An arginine on one of the target's helices sits where the two chains of this antibody Fv meet the site, with glutamates, a histidine and a second arginine along the same helical stretch. The target is the exodeoxyribonuclease 7 small subunit from Desulfitobacterium hafniense. All structures and binding effects described here are computed, and none is measured.

Target sequence: MNKELSFEEGIEHLERIVRELEQKEVPLEQALNLFRQGIELVQKCNNQLDYAEKQMQILLENPNGELEVRPADFPVEG

Starting design: VH: QVQLQESGPGLVKPSETLSLTCTVSGFSDSDASWHWVRQAPGKGLEWLGVIYSKGFTNYNTPFTSRLTISVDTSKNQFSLKLSSVTAADTAVYYCARERHSVIDHWGQGTLVTVSS VL: EIVLTQSPDFQSVTPKEKVTITCRASQSISSHLHWYQQKPDQSPKLLIKHASKLESGIPSRFSGSGSGTDFTLTINSLEAEDAATYYCQQDFTVTPTFGQGTKLEIK

Backbone model:
């Protein structure tokens, strides 16, 4: 659907959201909207970190270049 | 090269809803955000709001109760509705594209006059 | 709200001279500051992004500098076609704001 933001772009956007929430006099409806956006963005960034950690664990567990524990937990989420 | 073109009525009566459409052509960009900005005659630029490709919106605080921005990806269009207009809403309305954290392209603008 | 204050509001300038326009932010915005040119009866055009990066296709006589709260747009050798209103804009938050504009005219 949407082109995936890079992790760094996602963090930058999240920082802009946080900076907006820290501004004076943010109306409640806008704050809730921003918070919802932020939660979705955090979940996306966490998924990117989880994927990276799984790739690193595979490499560390097979230092000889063989991936014994290939992604047997195939990324069904994509 | 991306092109943005605003369209809609140039005259709107007070208390009615101003409705504009921006047609995007020349580039499909799933990571872009789409802005509306206006400029009253002889005045500076005023940001109204943005819609992201995922459909979230952020509106400038004074407009949160009156402004709706929406997107129709099948038509490469996004739109503006501003309700309960007054003469203070008379302005040139621009649509604009944001990519890589900067607004890099603007439409030609369309003058909307609010008058009885 | 992050307020951007430009100086001067208006300047009448001789061709070939150096022009400096300033933008001051009401709080630190790091380098989240962009410059636009708007010629009469035209839409704004991006000149400088992220405080100092020249947009593709913009003449090299334009340059930007600054970070934090104080930013400068410089036109090194003014051309007649540079007569316009210049705006700074910040997007440090998800609510962008613009400076009030600086109008340059040719003497």

Numbering is sequential along each chain and follows no antibody scheme. Binder residues carry VH or VL, and unprefixed residues belong to the target.

At the start, that arginine, R16, forms a salt bridge with VH E98 and lies against VL V94. CDR-L3 also covers I17, R19, E20 and Q23. In CDR-H2, VH Y52 rests on H13, VH F56 lies over Q37 and E40, and VH N58 and the backbone of VH T57 hydrogen-bond to N33 and Q37.

The first variant combines VH Y52D, VH N58L and VL T95H, and its predicted effect is neutral. The aspartate gives up the contact with H13, the leucine exchanges hydrogen bonds to N33 and Q37 for packing against Q30 and L34, and the histidine touches E20 without threonine's hydrogen bonds. New packing may offset the polar losses. The starting design remains the running best.

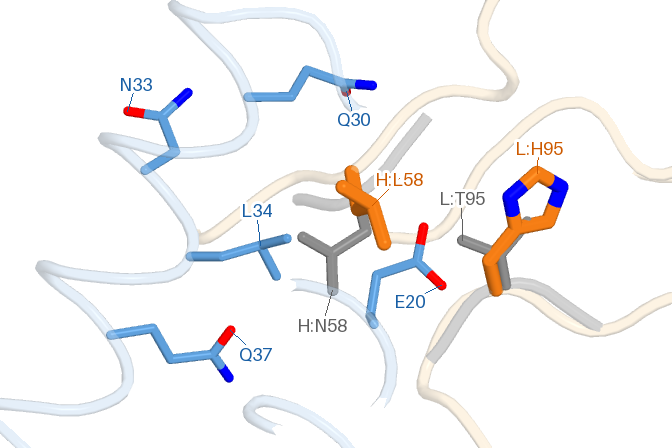
VH N58L and VL T95H near E20, Q30, N33, L34 and Q37, with old side chains gray, new ones orange and target residues blue. Only one of the repeated predictions is pictured each time, with dashes for its possible hydrogen bonds; the text goes by what most predictions agree on, which may be fewer bonds.

With VH S33N, VH Y52W and VH K54L, the modelled interface improves greatly. In CDR-H2, tryptophan spans H13 and R16, where tyrosine reaches only H13. Leucine settles against L5 and K44, replacing a lysine with no stable partner, while VH 33 stays unengaged. A broader ring against the arginine and less positive charge near K44 are both plausible causes, though neither is isolated. All three replacements carry forward.

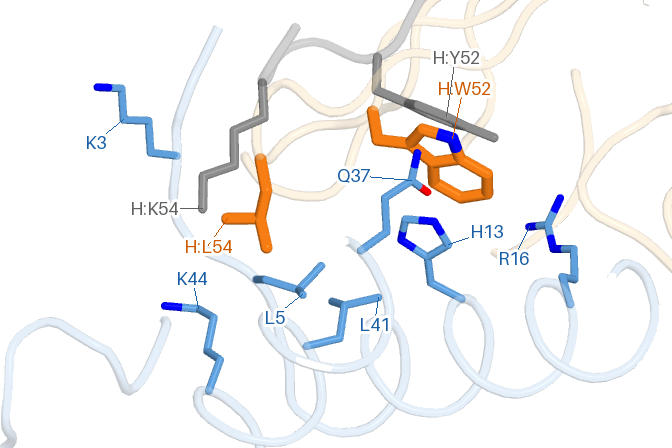
VH K54L and VH Y52W with L5, H13, R16 and K44.

VH L54A with VL F92Y is predicted to be neutral. Alanine still contacts L5, and its backbone hydrogen-bonds to K44 in place of leucine's packing. In CDR-L3, tyrosine meets R19 just as phenylalanine does. The running best is unchanged.

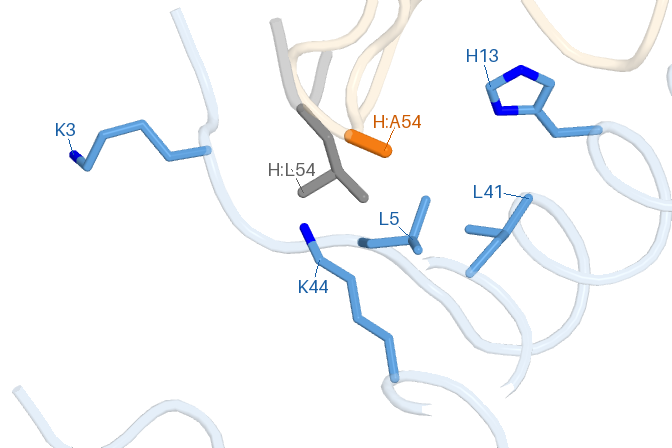
VH L54A among K3, L5, L41 and K44.

The variant carrying VH W52L, VL H32Y and VL T93G ranks far worse. Leucine keeps H13 but loses R16. Glycine removes the CDR-L3 side chain that lies across R19, E20 and Q23 and hydrogen-bonds to E20, whereas the CDR-L1 tyrosine preserves histidine's contacts with R19. The binder also shifts on the target, perhaps because both chains lose support on the same helix.

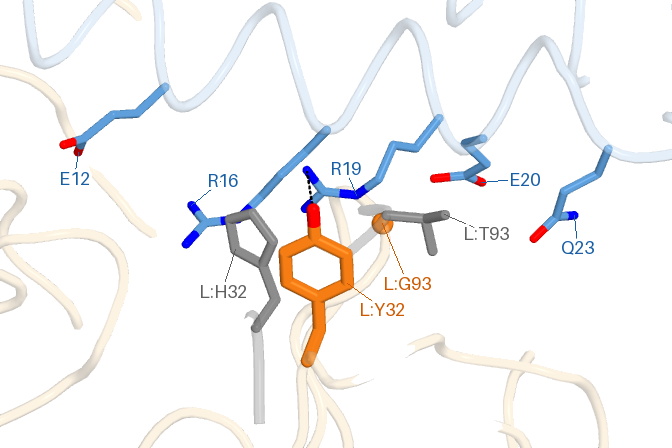
VL T93G and VL H32Y facing R16, R19, E20 and Q23.

VH S30K and VH R99S leave the ranking about where it is. The CDR-H1 lysine extends serine's contact with N2 to E4 and adds a backbone hydrogen bond to N2. Neither residue at VH 99 holds the target steadily. The added contact with the target's N-terminal loop brings no evident gain, and the pair is set aside.

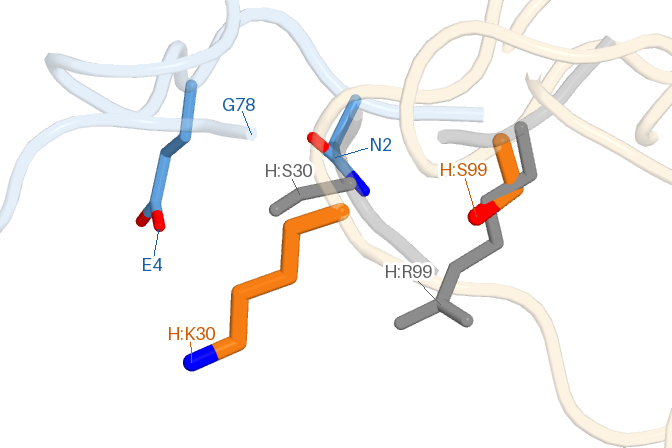
VH S30K and VH R99S with N2, E4 and G78.

For VL Q27Y with VL F92Q, the predicted effect is negative. Tyrosine turns a faint contact with Q23 into a hydrogen bond, and glutamine retains both the packing and the backbone bond to R19, so the local contacts do not explain the result. Further off, VH F56 leaves H13, and VH V71 and VH T73 leave M1.

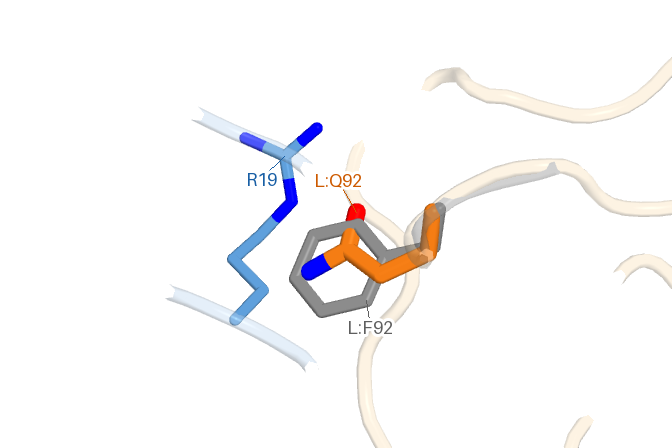
VL F92Q beside R19.

VH D31G together with VL D91S ranks slightly better. The CDR-H1 aspartate hydrogen-bonds to S6 but sits close to the like charge of E9. Glycine gives up both and makes a backbone-to-backbone bond with E4, while VH R99 gains a salt bridge to E9. VL 91 goes from grazing R16 to bonding it through the backbone. Relief of repulsion may contribute, and both replacements enter the running best.

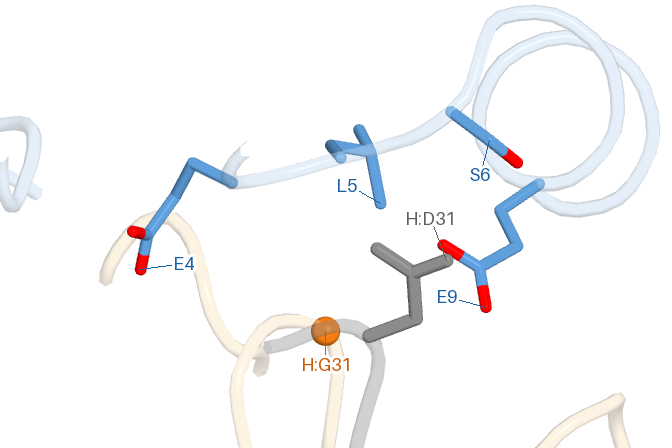
VH D31G alongside E4, L5, S6 and E9.

Next come VH S101A and VL P96L, and the modelled interaction gets stronger. The direct contacts offer little explanation: the CDR-H3 alanine loses serine's hydrogen bonds to E12 and R16, and the CDR-L3 leucine only brushes R16, where proline has no steady contact. Elsewhere VH F56 gains H13 and L41, so the benefit may lie in how the loops settle. This variant becomes the running best.

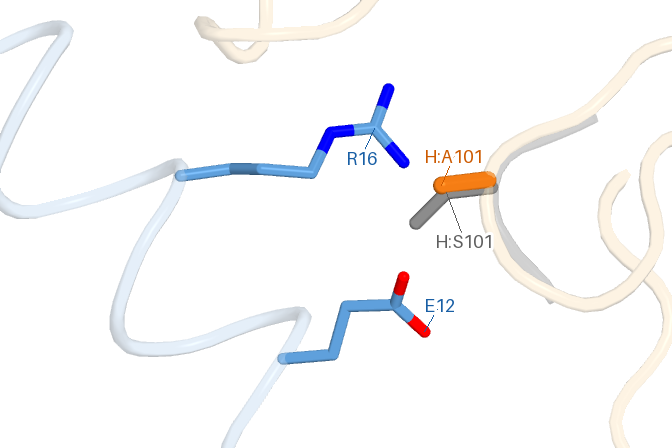
VH S101A next to E12 and R16.

The modelled interface deteriorates slightly with VH W52Y, VH L54S and VH H100K. Tyrosine holds H13 but not R16, and serine gives up leucine's packing against L5 and K44. VH F56 also loses H13 and L41. The CDR-H3 lysine meets E9 more closely than histidine does, apparently without making up for the thinner CDR-H2 surface.

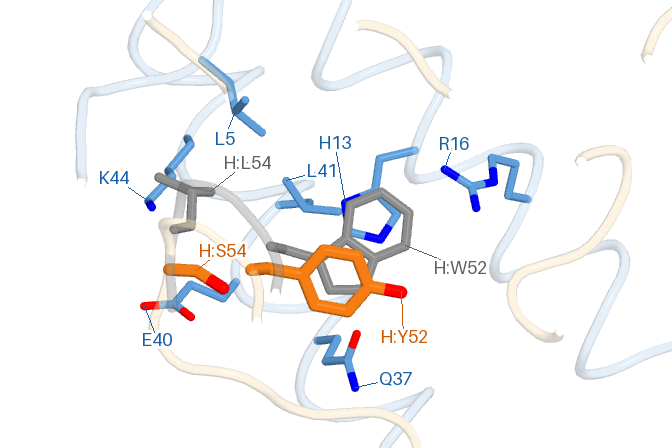
VH L54S and VH W52Y with L5, H13, R16, E40 and K44.

Pairing VH L54A with VH A101S makes no appreciable difference to the ranking. Alanine only skims K3 and K44, losing leucine's fit against L5, while serine restores the hydrogen bonds to E12 and R16. The effects may cancel, or both positions may be tolerant. Neither replacement is kept.

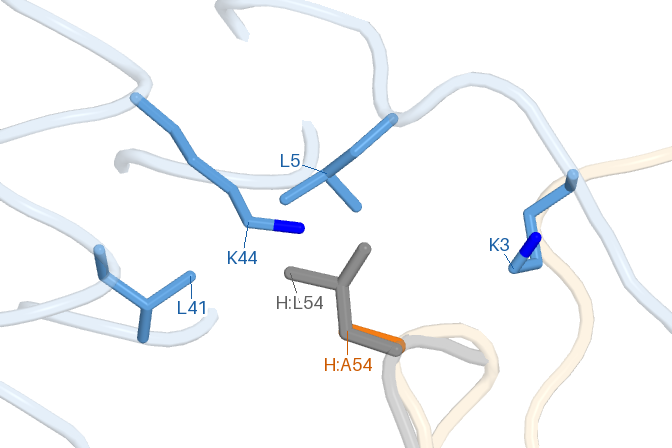
VH L54A shown with K3, L5, L41 and K44.

VL S91L plus VL V94W is predicted to be deleterious. Leucine lies against R16 but lacks serine's backbone bond to it. Tryptophan reaches H13 and bonds to its backbone, yet loses valine's packing with E20 and L34. Meanwhile VH W52 comes off R16, which suggests that the added CDR-L3 bulk competes for space around the arginine.

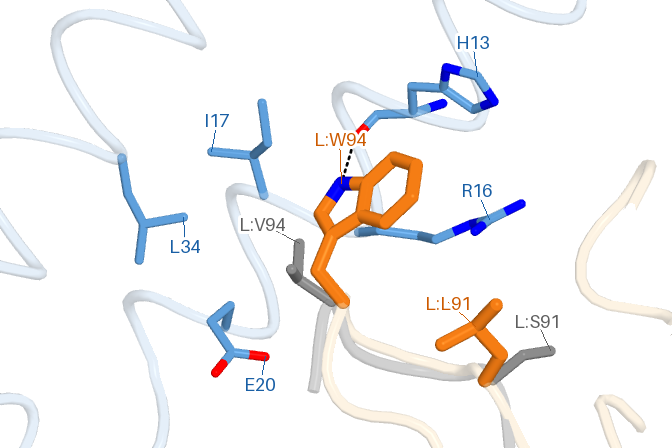
VL V94W and VL S91L against H13, R16, I17, E20 and L34.

A variant with VH F56R and VL F92Y ranks level with the running best and is not adopted. Phenylalanine at VH 56 covers H13, Q37, E40 and L41, whereas arginine keeps Q37 and forms a salt bridge with E40. Charge pairing seems able to stand in for the ring's wider coverage. The tyrosine again leaves the R19 contacts intact.

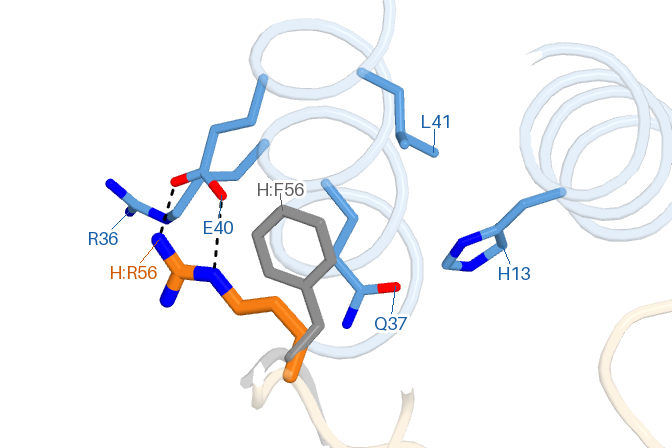
VH F56R with H13, R36, Q37, E40 and L41.

With VH A32W, VL Q27T and VL F92E, the modelled interaction gets weaker. Glutamate keeps the existing R19 contacts and even adds a salt bridge. Tryptophan, replacing an unengaged alanine, hardly reaches K3, and threonine loses a marginal contact with Q23. The cost may be indirect, since the VH R99 bridge to E9 and the packing of VL V94 against E20 both disappear.

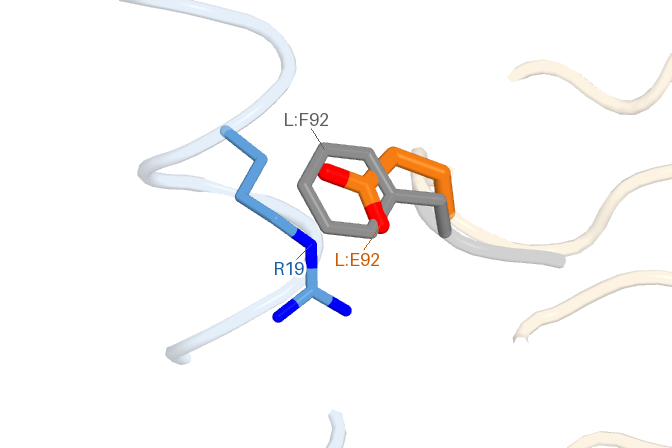
VL F92E next to R19.

The predicted effect of VH H100K with VL S91T is neutral, so the running best stands. Lysine, like histidine, stays at the fringe near E12. Threonine preserves the bond to R16, as is reasonable for a bond made by the backbone.

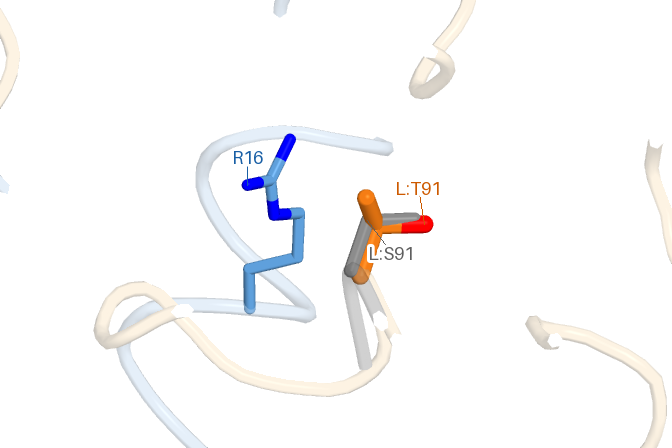
VL S91T beside R16.

Combining VH W52Y, VH H100K and VL F92Y gives a variant that ranks worse. VH 52 again loses R16, and VH F56 loses H13, while the other two replaced positions keep their contacts. Because VH H100K and VL F92Y each also occur in neutral variants, losing the tryptophan is the likeliest cause.

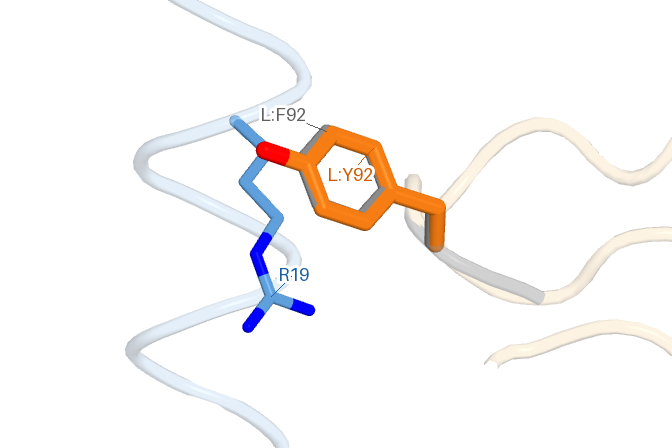
VL F92Y alongside R19.

VL S91D and VL V94I are together predicted to be neutral and are not carried forward. Aspartate keeps the backbone bond to R16, so that bond does not require serine. Isoleucine, only a little larger than valine, retains R16, I17 and E20, though not L34. The VH R99 bridge to E9 is lost here without a clear penalty.

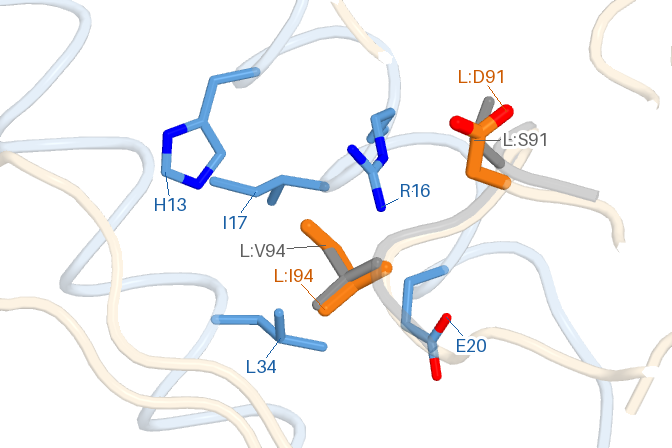
VL V94I and VL S91D with R16, I17, E20 and L34.

VH E98Q, VH A101H and VL H32E have a slightly negative predicted effect. Glutamine abolishes the CDR-H3 salt bridge to R16. The CDR-L1 glutamate, replacing a histidine that grazes R19, supplies a new one, and histidine at VH 101 bonds to E12 and R16, which alanine scarcely reaches. The arginine still has polar partners, so the cost may come from CDR-H2, where VH W52 loses R16, VH L54 loses L5 and VH F56 loses H13.

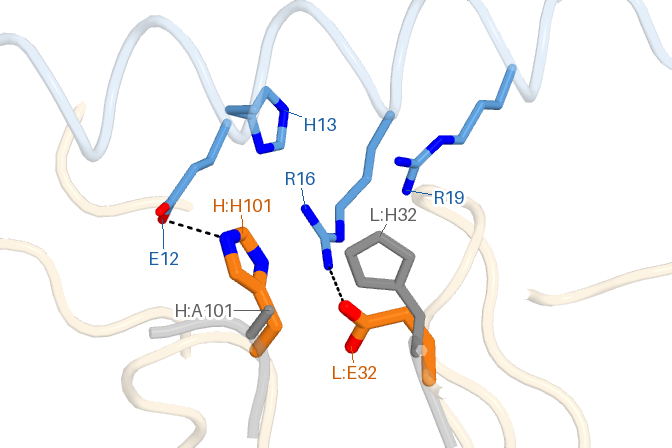
VH A101H and VL H32E around E12, H13, R16 and R19.

The ranking holds steady with VH A101G and VL T93I, and neither is retained. Glycine is peripheral, much like alanine. Isoleucine reproduces threonine's backbone bond to R16 and its coverage of R19, E20 and Q23, suggesting that the bulk of this side chain matters more than its hydroxyl.

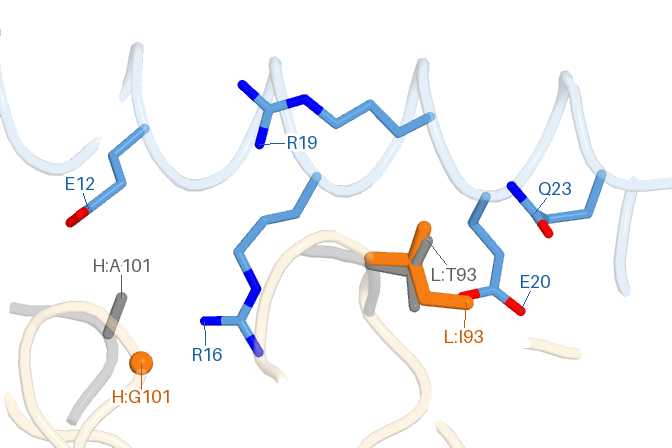
VL T93I and VH A101G with E12, R16, R19, E20 and Q23.

VL Q27T with VL F92H leaves the modelled interaction about as strong as before. Threonine, like glutamine, only skirts Q23, and histidine's ring takes phenylalanine's place against R19 with the backbone bond preserved. The running best does not change.

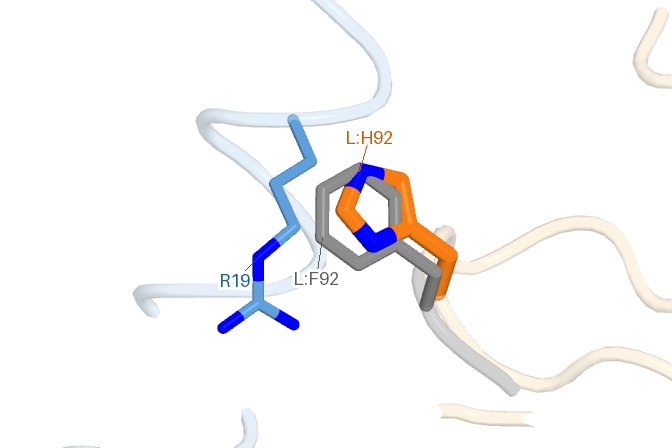
VL F92H facing R19.

The best design overall carries VH D31G, VH S33N, VH Y52W, VH K54L, VH S101A, VL D91S and VL P96L. It ranks far better than the start, and its interface is predicted with confidence.

Final design: VH: QVQLQESGPGLVKPSETLSLTCTVSGFSDSGANWHWVRQAPGKGLEWLGVIWSLGFTNYNTPFTSRLTISVDTSKNQFSLKLSSVTAADTAVYYCARERHAVIDHWGQGTLVTVSS VL: EIVLTQSPDFQSVTPKEKVTITCRASQSISSHLHWYQQKPDQSPKLLIKHASKLESGIPSRFSGSGSGTDFTLTINSLEAEDAATYYCQQSFTVTLTFGQGTKLEIK

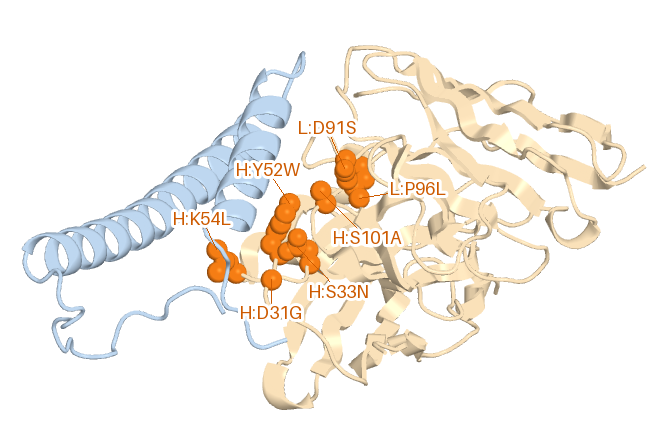
The whole final complex, with the target pale blue, the binder pale orange and side chains that differ from the start as orange spheres.

The predictions favor a binder that surrounds R16 from both chains, with a salt bridge from VH E98, backbone bonds from VL S91 and VL T93, and a tryptophan at VH 52 spanning H13 and R16. That tryptophan arrives with the largest gain, and every variant removing it ranks lower, although it is never changed alone. Along the same helix, CDR-L3 does best with a compact residue at VL 91, a ring against R19 at VL 92, threonine or isoleucine at VL 93, and valine or isoleucine at VL 94.

The surrounding positions appear more forgiving. VH 54 accepts leucine or alanine near L5 and K44, VH 56 accepts phenylalanine or arginine over Q37 and E40, and VH 101 accepts alanine, serine or glycine. Glycine at VH 31 and leucine at VL 96 each belong to a favorable pair, with their own shares unresolved.

Since every variant has several replacements, the cautions are inferences: avoid an acid at VH 31 beside E9, glycine at VL 93, and combined bulk at VL 91 and VL 94. Extra salt bridges or hydrogen bonds do not reliably improve the modelled interface, especially when existing packing is lost along the way.